Scientist: This site poses a problem of charge: its helices carry many acidic side chains, mixed with a lysine and a few nonpolar patches. How does an antibody cover that surface without stranding charges it takes out of water? The target is a SiaC family regulatory phosphoprotein domain-containing protein from Microscilla.

Target sequence: MHLFIPQGDFSPAIYWDYTIIRLDIRGESTMENPQDFYAHLIDLLQPSLAANPCKKLELNLDLSYLNTGSQKSLYELFEFFIDQGLDAYINWWVDDAEDDYELQAIGDYTCDFPAFRVRVLQRA

Starting antibody Fv: VH: QVQLLESGAVLARPGTSVKISCKASGFPITSYAIHWVKQRPGQGLEWIGGNNPKDGTAMYDPKFQGRVTITADTSTSTVFMELSSLRSEDTAVYYCARTRSPFLDYWGQGTLVTVSS VL: DIQMTQSPSSLSASVGDRVTITCKASQDVGIRLSWYQQKPEKAPKSLIYYADDLADGVPSRFSGSGSGTDYTLTISSLQPEDFATYYCLQKRNGRLTFGGGTKVEIK

Modelled complex:
């Protein structure tokens, strides 16, 4: 069973499968008020996580653009996973796995959340 | 409620060591890093180092590398900072603080260490 | 290593004044900047997260701004309880650097 939020003009698509505990966030995140979007996402995740004793999370991040507010919201989402006691396994998709800008941003999150396992994957 | 409670003030002689404790409540220390911050009298805040909550390793500012050891005991929910070869410039208040990445969100009350001959 | 240059080191101001404190980073730190207030013999208290977000319970007269390498803390109308020392903090590559601090004193 799953939840799907379709991509909007400025918001990413969300796929949430609470039977295997998998979250996909795909597209652009350039909303004027991304805090409301990601706070709503956290509210949707919370009942499924509370009902499921599984502590592993598969997270697929396929985000081509993140505005400043979305970067803040991604930190808050990761802190929510910490608060839930989750072991997160993150597939982070990039256009160019040798691009220093994309790698620097991912590296900051990796250093900030050393409990999570991060794998960088290149889009075809 | 998140709380960090530090051990009491210490009077120490030069050349000895001190070990300060930081007892955490309201969160698991296996999920959150604890950082240590030094403040000399009338001076600014200075980062010492912080632990990795999952593997027990630590990262230190180069100024303290070799003299500081940060450890954790998960059974007592306590993080420790040991400072060796004490000098007069080590007289300071030492704070522990919890990370809410990329910031410090909760602070201990501070531990005064006085180093005097 | 990222260096944080905070200015001024001290200032004198009156109640009701607008106060501006700056931090300059040696490298781009993006949203990875925070501000703290410290009163004598007390632990620091969080003011600003993510360069411009007020921490819980912080009055709206405090604001943060900036990006890249240049950041500003502003107190729009100084109150008696705002006489304190202020610090910026950055975190990159798991390492923290405080600014040198700005002591705000009553004139």
């Amino acid at each position: 069973m799953h939840l799907f939020i379709p991509q909007g003009d400025f918001s990413p698509a969300i796929y949430w499968d609470y039977t295997i505990i998998r979250l996909d966030i795909r597209g652009e995140s350039t909303m004027e008020n991304p805090q409301d979007f990601y706070a709503h996402l956290i509210d949707l995740l919370q009942p499924s996580l509370a009902a499921n004793p599984c502590k592993k999370l598969e997270l697929n991040l396929d985000l081509s653009y993140l505005n400043t507010g979305s970067q803040k919201s991604l930190y808050e989402l990761f802190e929510f996973f910490i608060d839930q006691g989750l072991d997160a396994y993150i597939n982070w998709w990039v256009d160019d796995a040798e691009d220093d800008y994309e790698l620097q941003a991912i590296g900051d999150y990796t250093c900030d959340f050393p409990a999570f396992r991060v794998r960088v994957l290149q889009r075809a | 409620q998140v709380q960090l409670l530090e051990s009491g003030a210490v009077l120490a002689r030069p050349g000895t060591s001190v070990k300060i404790s930081c007892k955490a409540s309201g969160f698991p220390i296996t999920s959150y890093a604890i950082h240590w911050v030094k403040q000399r009298p009338g001076q600014g805040l200075e980062w010492i180092g912080g632990n990795n909550p999952k593997d027990g390793t630590a990262m230190y500012d180069p100024k303290f590398q070799g003299r500081v050891t940060i450890t954790a005991d998960t059974s007592t929910s306590t993080v420790f900072m040991e400072l060796s070869s004490l000098r007069s410039e080590d007289t300071a208040v030492y704070y522990c603080a919890r990370t809410r990445s990329p910031f410090l969100d909760y602070w201990g009350q501070g531990t005064l260490v006085t180093v005097s001959s | 290593d990222i260096q944080m240059t905070q200015s001024p080191s001290s200032l004198s101001a009156s109640v009701g004044d607008r106060v501006t404190i700056t931090c300059k980073a040696s490298q781009d730190v993006g949203i990875r900047l925070s501000w703290y207030q410290q009163k004598p013999e007390k632990a620091p208290k969080s003011l600003i997260y993510y360069a411009d977000d007020l921490a819980d319970g912080v009055p709206s007269r405090f604001s943060g701004s900036g990006s890249g390498t240049d950041y500003t803390l502003t107190i729009s109308s100084l109150q008696p309880e705002d006489f304190a020392t202020y610090y910026c903090l950055q975190k990159r590559n798991g390492r923290l650097t405080f600014g040198g601090g700005t002591k705000v004193e009553i004139k």

Colleague: Every structure and binding effect here is computed, not measured. Numbering runs sequentially along each chain, and residues without a heavy-chain or light-chain label are the target's. At the start, the light chain faces target K72, Y75, E76, D108 and D112, while the heavy chain reaches across to E79, I82, D83, P114 and A115.

Scientist: How does a variant with heavy-chain N52I and P102A and light-chain K91R rank against the starting design?

Colleague: About level in the predictions, so the start remains the parent, our best design so far. Heavy-chain I52 rests on target P114 as asparagine did, and light-chain R91 keeps the salt bridge to D112 while adding a hydrogen bond to the C111 backbone. But heavy-chain A102 only grazes Y75, where proline packed, and heavy-chain links to E76, D83 and A115 disappear. Gains and losses may cancel.

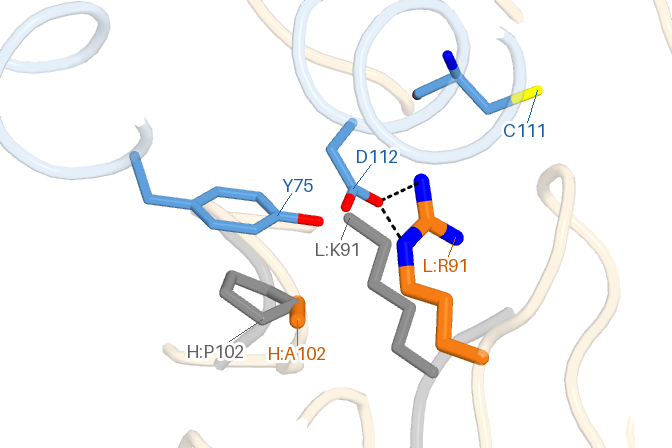
Light-chain K91R and heavy-chain P102A with target Y75, C111 and D112; old side chains are gray, new ones orange and target residues blue. Each close-up shows one of several predicted models, with close polar atoms joined by dashes; a bond that most other predictions lack is treated as absent in the text.

Scientist: With heavy-chain N52I and T99I and light-chain K91R, is binding tighter or looser?

Colleague: Tighter, as predicted, and this becomes the parent. The contacts hardly change: heavy-chain I52 meets target P114, light-chain R91 pairs with D112, and heavy-chain position 99 makes no lasting contact with either side chain in place. Isoleucine may suit the nonpolar proline ring, and arginine offers a carboxylate more hydrogen-bond donors than lysine, but no single substitution can take the credit.

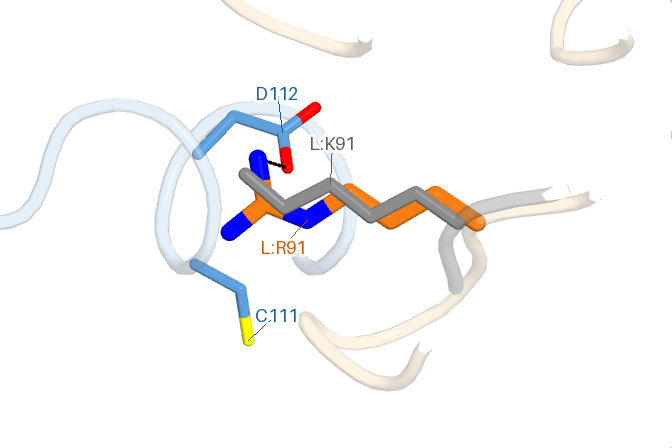
Light-chain K91R beside target C111 and D112.

Scientist: Tell me whether heavy-chain F103S affects binding.

Colleague: It seems to: predicted binding improves, and the substitution is carried forward. Neither side chain at this CDR-H3 position holds onto the target. Elsewhere, heavy-chain Y32 gains a hydrogen bond to E79 and light-chain R32 loses a salt bridge to D108. Removing the ring may let the loop settle differently, though the contacts don't establish why it helps.

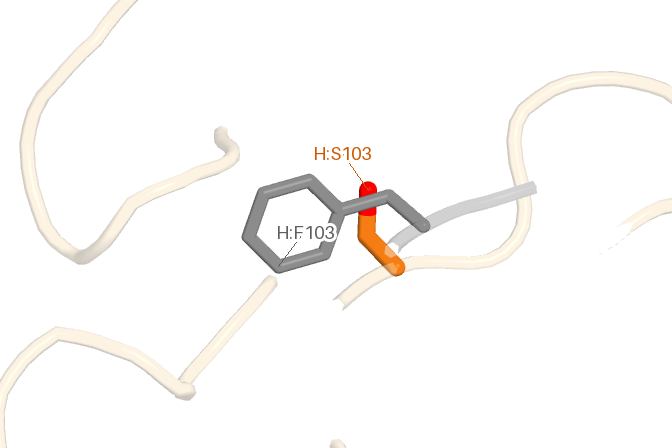
Heavy-chain F103S, with no target residue near enough to draw.

Scientist: Would light-chain R91P count as affinity-maturing?

Colleague: No, it sharply erodes predicted affinity. The CDR-L3 arginine pairs with target D112, while proline has no charge and makes no persistent contact. Heavy-chain R100 and light-chain Y50 also let go of E76. The missing ion pair probably matters, and proline may distort the loop too.

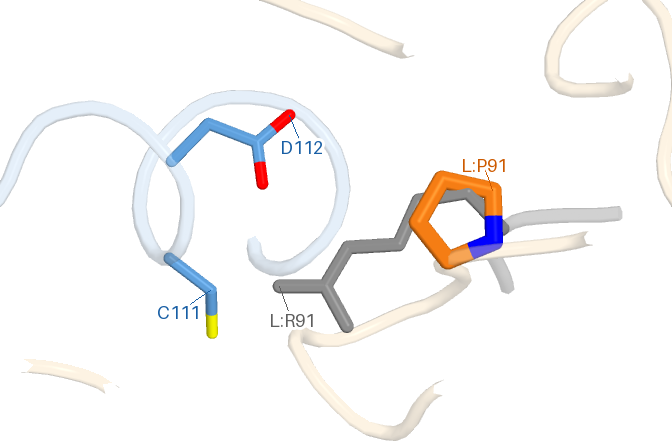
Light-chain R91P near target C111 and D112.

Scientist: Which way does binding move with light-chain R92S?

Colleague: Downward in the model. Serine hydrogen-bonds to target D108 in place of arginine's salt bridge. Light-chain R32 takes up a bridge to D108 but loses its hydrogen bond to Y75. A small neutral donor seems only a partial replacement for the charge.

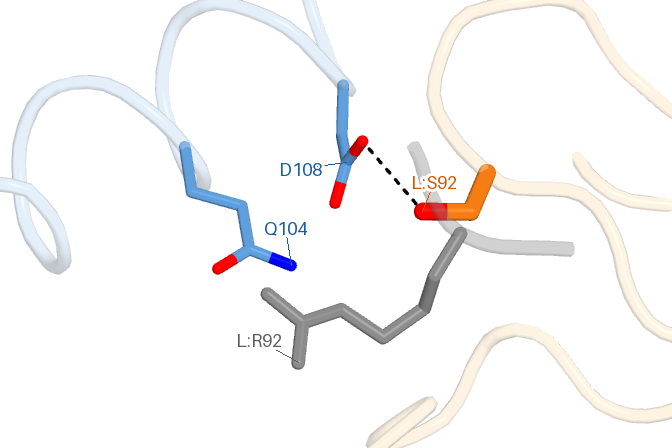
Light-chain R92S with target Q104 and D108.

Scientist: Does heavy-chain S31V bind less well than the parent?

Colleague: Yes, far less well by prediction. In CDR-H1, valine packs against target I82, which serine only brushes. That looks attractive, but heavy-chain Y32 loses its hydrogen bond to E79, and contacts around D112 reshuffle. A branched side chain may shift the neighboring loops.

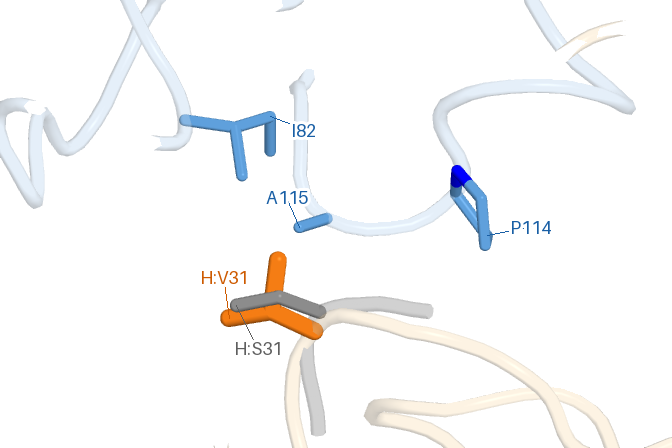
Heavy-chain S31V near target I82, P114 and A115.

Scientist: Where does light-chain R32K rank?

Colleague: Far below the parent in predicted binding. This CDR-L1 arginine lies against target Y75 and D108 and hydrogen-bonds to Y75. Lysine still touches Y75, but its polar contacts go to the D108 backbone and D112, and heavy-chain contacts with E76, E79 and P114 are lost. Keeping the charge isn't enough, so arginine's broad, flat end may be important.

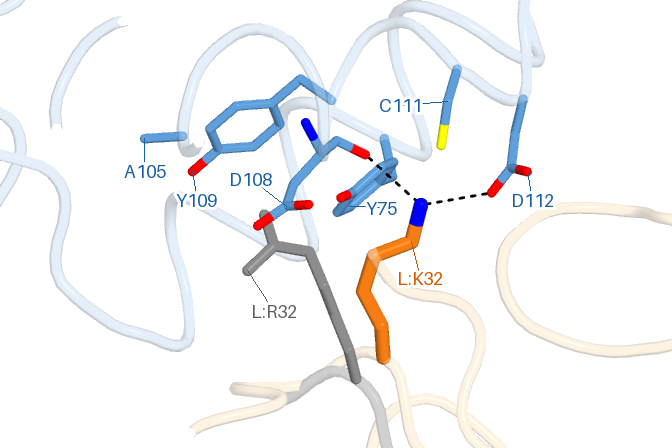
Light-chain R32K among target Y75, D108, Y109 and D112.

Scientist: Is the heavy-chain K54G variant a tighter or a looser binder?

Colleague: Looser, the model says. The CDR-H2 lysine only skims target A115, and glycine loses even that. So small a contact hardly explains the drop; greater loop flexibility or less positive charge near an acidic target could contribute.

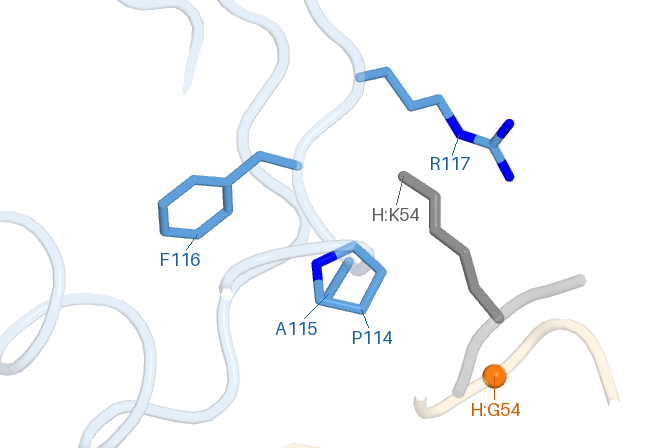
Heavy-chain K54G beside target P114, A115, F116 and R117.

Scientist: Do heavy-chain S31D, H35F and I99L together affect binding?

Colleague: They seem to: predicted binding weakens greatly. In the parent, heavy-chain S31 grazes target I82, heavy-chain I99 leans on D112, and heavy-chain H35 has no regular contact. The variant can't be placed reliably on the target, so there are no new contacts to interpret and no way to assign blame.

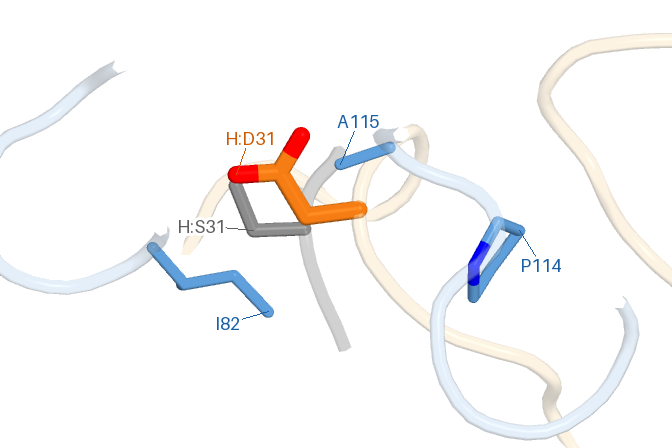
Heavy-chain S31D with target I82, P114 and A115.

Scientist: Does heavy-chain P102A on its own mature affinity?

Colleague: Yes, predicted affinity rises, giving a new parent. Here alanine keeps proline's packing against target Y75. Heavy-chain R100 trades its salt bridge to E76 for one to D83, heavy-chain S101 gains a hydrogen bond to E79, and light-chain R32 bridges to D108. Releasing proline's constraint may let CDR-H3 fit better. The first variant included this substitution without an overall gain, so its surroundings probably matter.

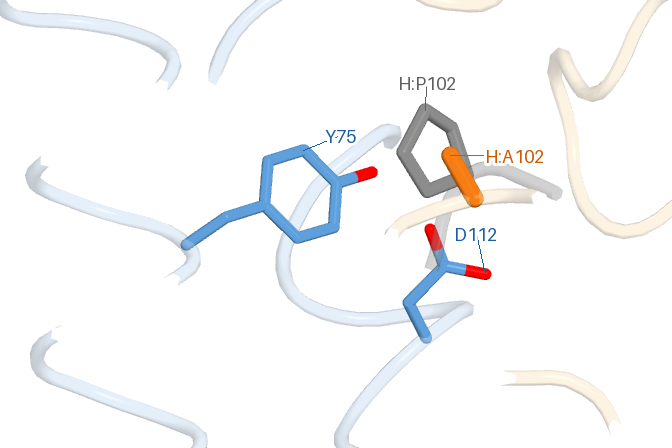
Heavy-chain P102A next to target Y75 and D112.

Scientist: In which direction does heavy-chain I52V move binding?

Colleague: Neither; the prediction stays about flat and the parent keeps isoleucine. Both side chains sit against target P114, so the extra carbon appears dispensable.

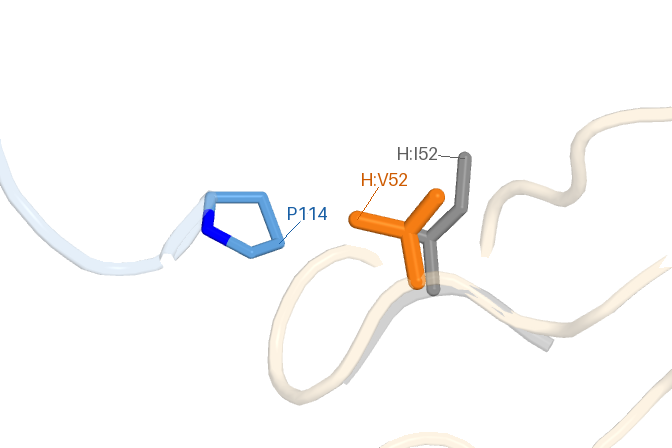
Heavy-chain I52V against target P114.

Scientist: Does light-chain R92F bind less well than the parent?

Colleague: Yes, it is predicted to bind much less well. Arginine's packing and salt bridge with target D108 give way to a ring resting on Q104. Light-chain Y50 also loses its hydrogen bond to E76, and light-chain D53 ends up near that like-charged glutamate. Unlike serine, phenylalanine can't even hydrogen-bond to D108, which may explain the steeper fall.

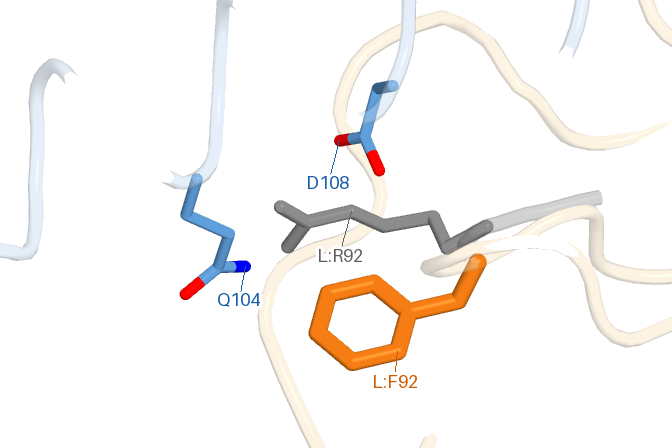
Light-chain R92F with target Q104 and D108.

Scientist: How do heavy-chain S31E and R100K with light-chain D52H rank?

Colleague: Far below the parent, as modelled. Heavy-chain E31 packs against target I82, and heavy-chain K100 bridges to E79 but not D83. In CDR-L2, histidine gives up aspartate's salt bridge to K72, and light-chain D53 again approaches E76. Lost ion pairs and repulsion are plausible causes, but the substitutions can't be separated.

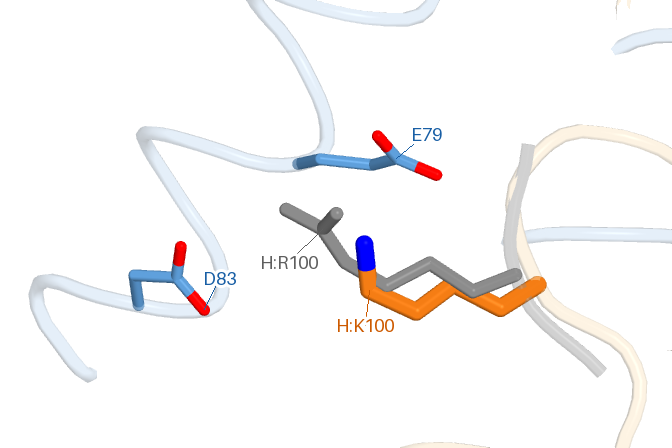
Heavy-chain R100K facing target E79 and D83.

Scientist: Is binding tighter or looser with light-chain R32F?

Colleague: It is expected to be looser. The ring preserves packing against target Y75 and D108, but can form neither arginine's hydrogen bond to Y75 nor its salt bridge to D108. A flat shape seems to supply only part of what this position needs.

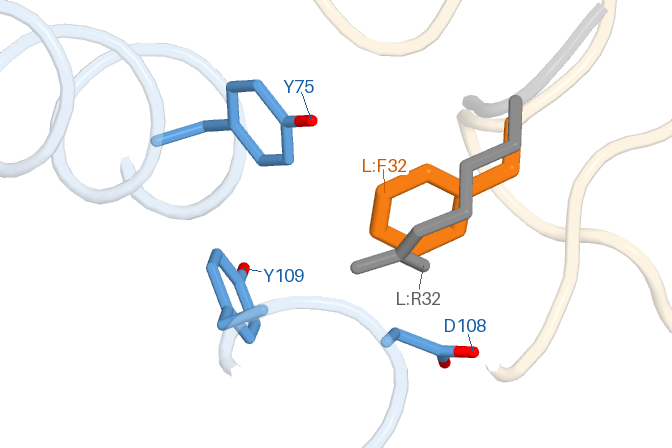
Light-chain R32F beside target Y75, D108 and Y109.

Scientist: Tell me whether heavy-chain R100N and S101N with light-chain D52K change binding.

Colleague: Apparently so: computed binding is far weaker. Heavy-chain N100 loses arginine's bridges to target E79 and D83, and heavy-chain N101 keeps only the backbone hydrogen bond to E79. Light-chain K52 abandons K72, whose charge it now shares, and light-chain D53 sits near E76. Charge pairing suffers on both chains, probably with a combined cost.

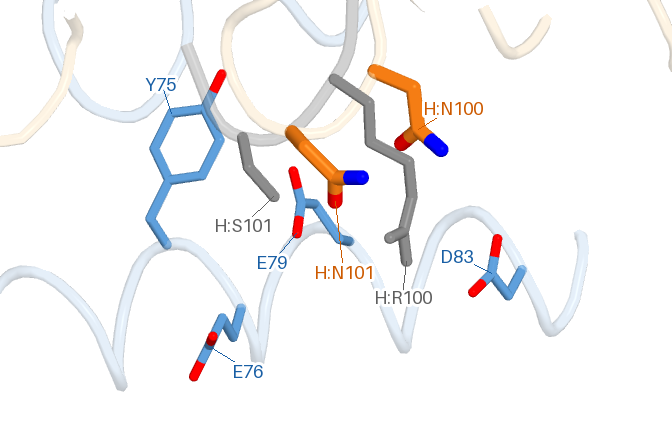
Heavy-chain S101N and R100N with target Y75, E76, E79 and D83.

Scientist: Would heavy-chain S101N with light-chain R32K and D52N be affinity-maturing?

Colleague: No, predicted affinity falls steeply. Light-chain K32 keeps arginine's contacts and adds a bridge to target D112. However, light-chain N52 loses the K72 salt bridge, heavy-chain N101 lacks serine's side-chain bond to E79, and light-chain D53 nears E76. Any of the substitutions could contribute, and the lysine has already fared badly alone.

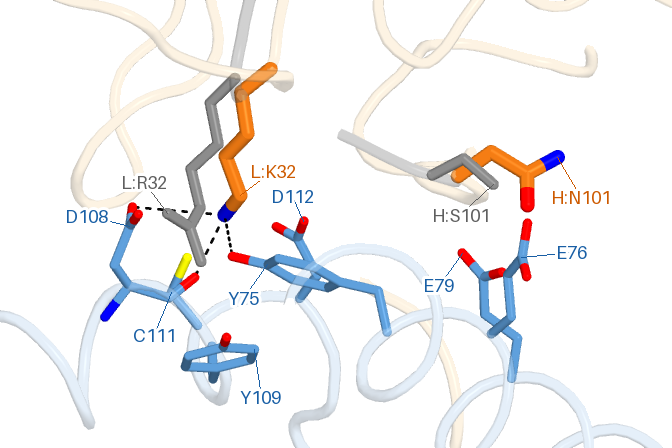
Light-chain R32K and heavy-chain S101N with target Y75, E79, D108 and D112.

Scientist: Where does binding go with heavy-chain S31G and R100S and light-chain R32W?

Colleague: It stays about level in the predictions, so the parent stands. Heavy-chain S100 gives up the bridges to target E79 and D83. Light-chain W32 covers Y75, D108 and Y109 and hydrogen-bonds to D108. Heavy-chain G31 lightly touches I82 and the stretch from D112 to A115, while heavy-chain T30 and A33 form backbone hydrogen bonds with A115 and D112, respectively. These may offset the lost ion pairs and the lost heavy-chain I52 contact with P114.

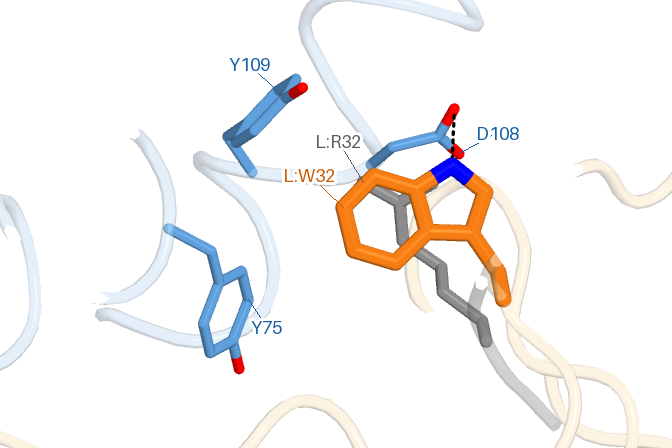
Light-chain R32W with target Y75, D108 and Y109.

Scientist: Which design comes out best overall?

Colleague: The one with heavy-chain N52I, T99I, P102A and F103S and light-chain K91R. It is predicted to bind far better than the start, with a confidently modelled interface.

Final sequence: VH: QVQLLESGAVLARPGTSVKISCKASGFPITSYAIHWVKQRPGQGLEWIGGNIPKDGTAMYDPKFQGRVTITADTSTSTVFMELSSLRSEDTAVYYCARIRSASLDYWGQGTLVTVSS VL: DIQMTQSPSSLSASVGDRVTITCKASQDVGIRLSWYQQKPEKAPKSLIYYADDLADGVPSRFSGSGSGTDYTLTISSLQPEDFATYYCLQRRNGRLTFGGGTKVEIK

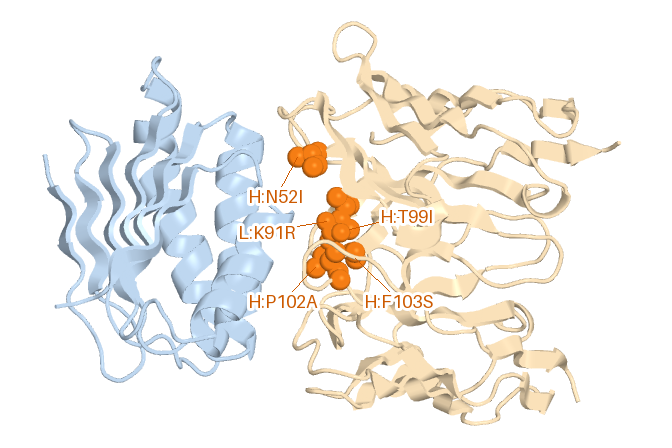
The whole final complex, with the target pale blue, the binder pale orange and side chains that differ from the start as orange spheres.

Scientist: What does this target want from a binder?

Colleague: The predictions favor arginines at light-chain 91 and 92, facing target D112 and D108. Light-chain 32 seems to need a broad side chain that both packs against Y75 and donates hydrogen bonds: arginine, or possibly tryptophan, seen only in combination. Light-chain D52 and D53 pair with K72, and light-chain Y50 hydrogen-bonds to E76.

On the heavy chain, they favor small residues at 102 and 103, lysine over glycine at 54, and isoleucine or valine at 52 against P114. Heavy-chain R100 and S101 hold E79, with the arginine also reaching D83, although it can be given up when other contacts change. The things to avoid are side chains larger than serine at heavy-chain 31, lysine at light-chain 32, uncharged residues at light-chain 91 or 92, and changes that leave K72 short of an acidic partner or bring light-chain D53 close to E76.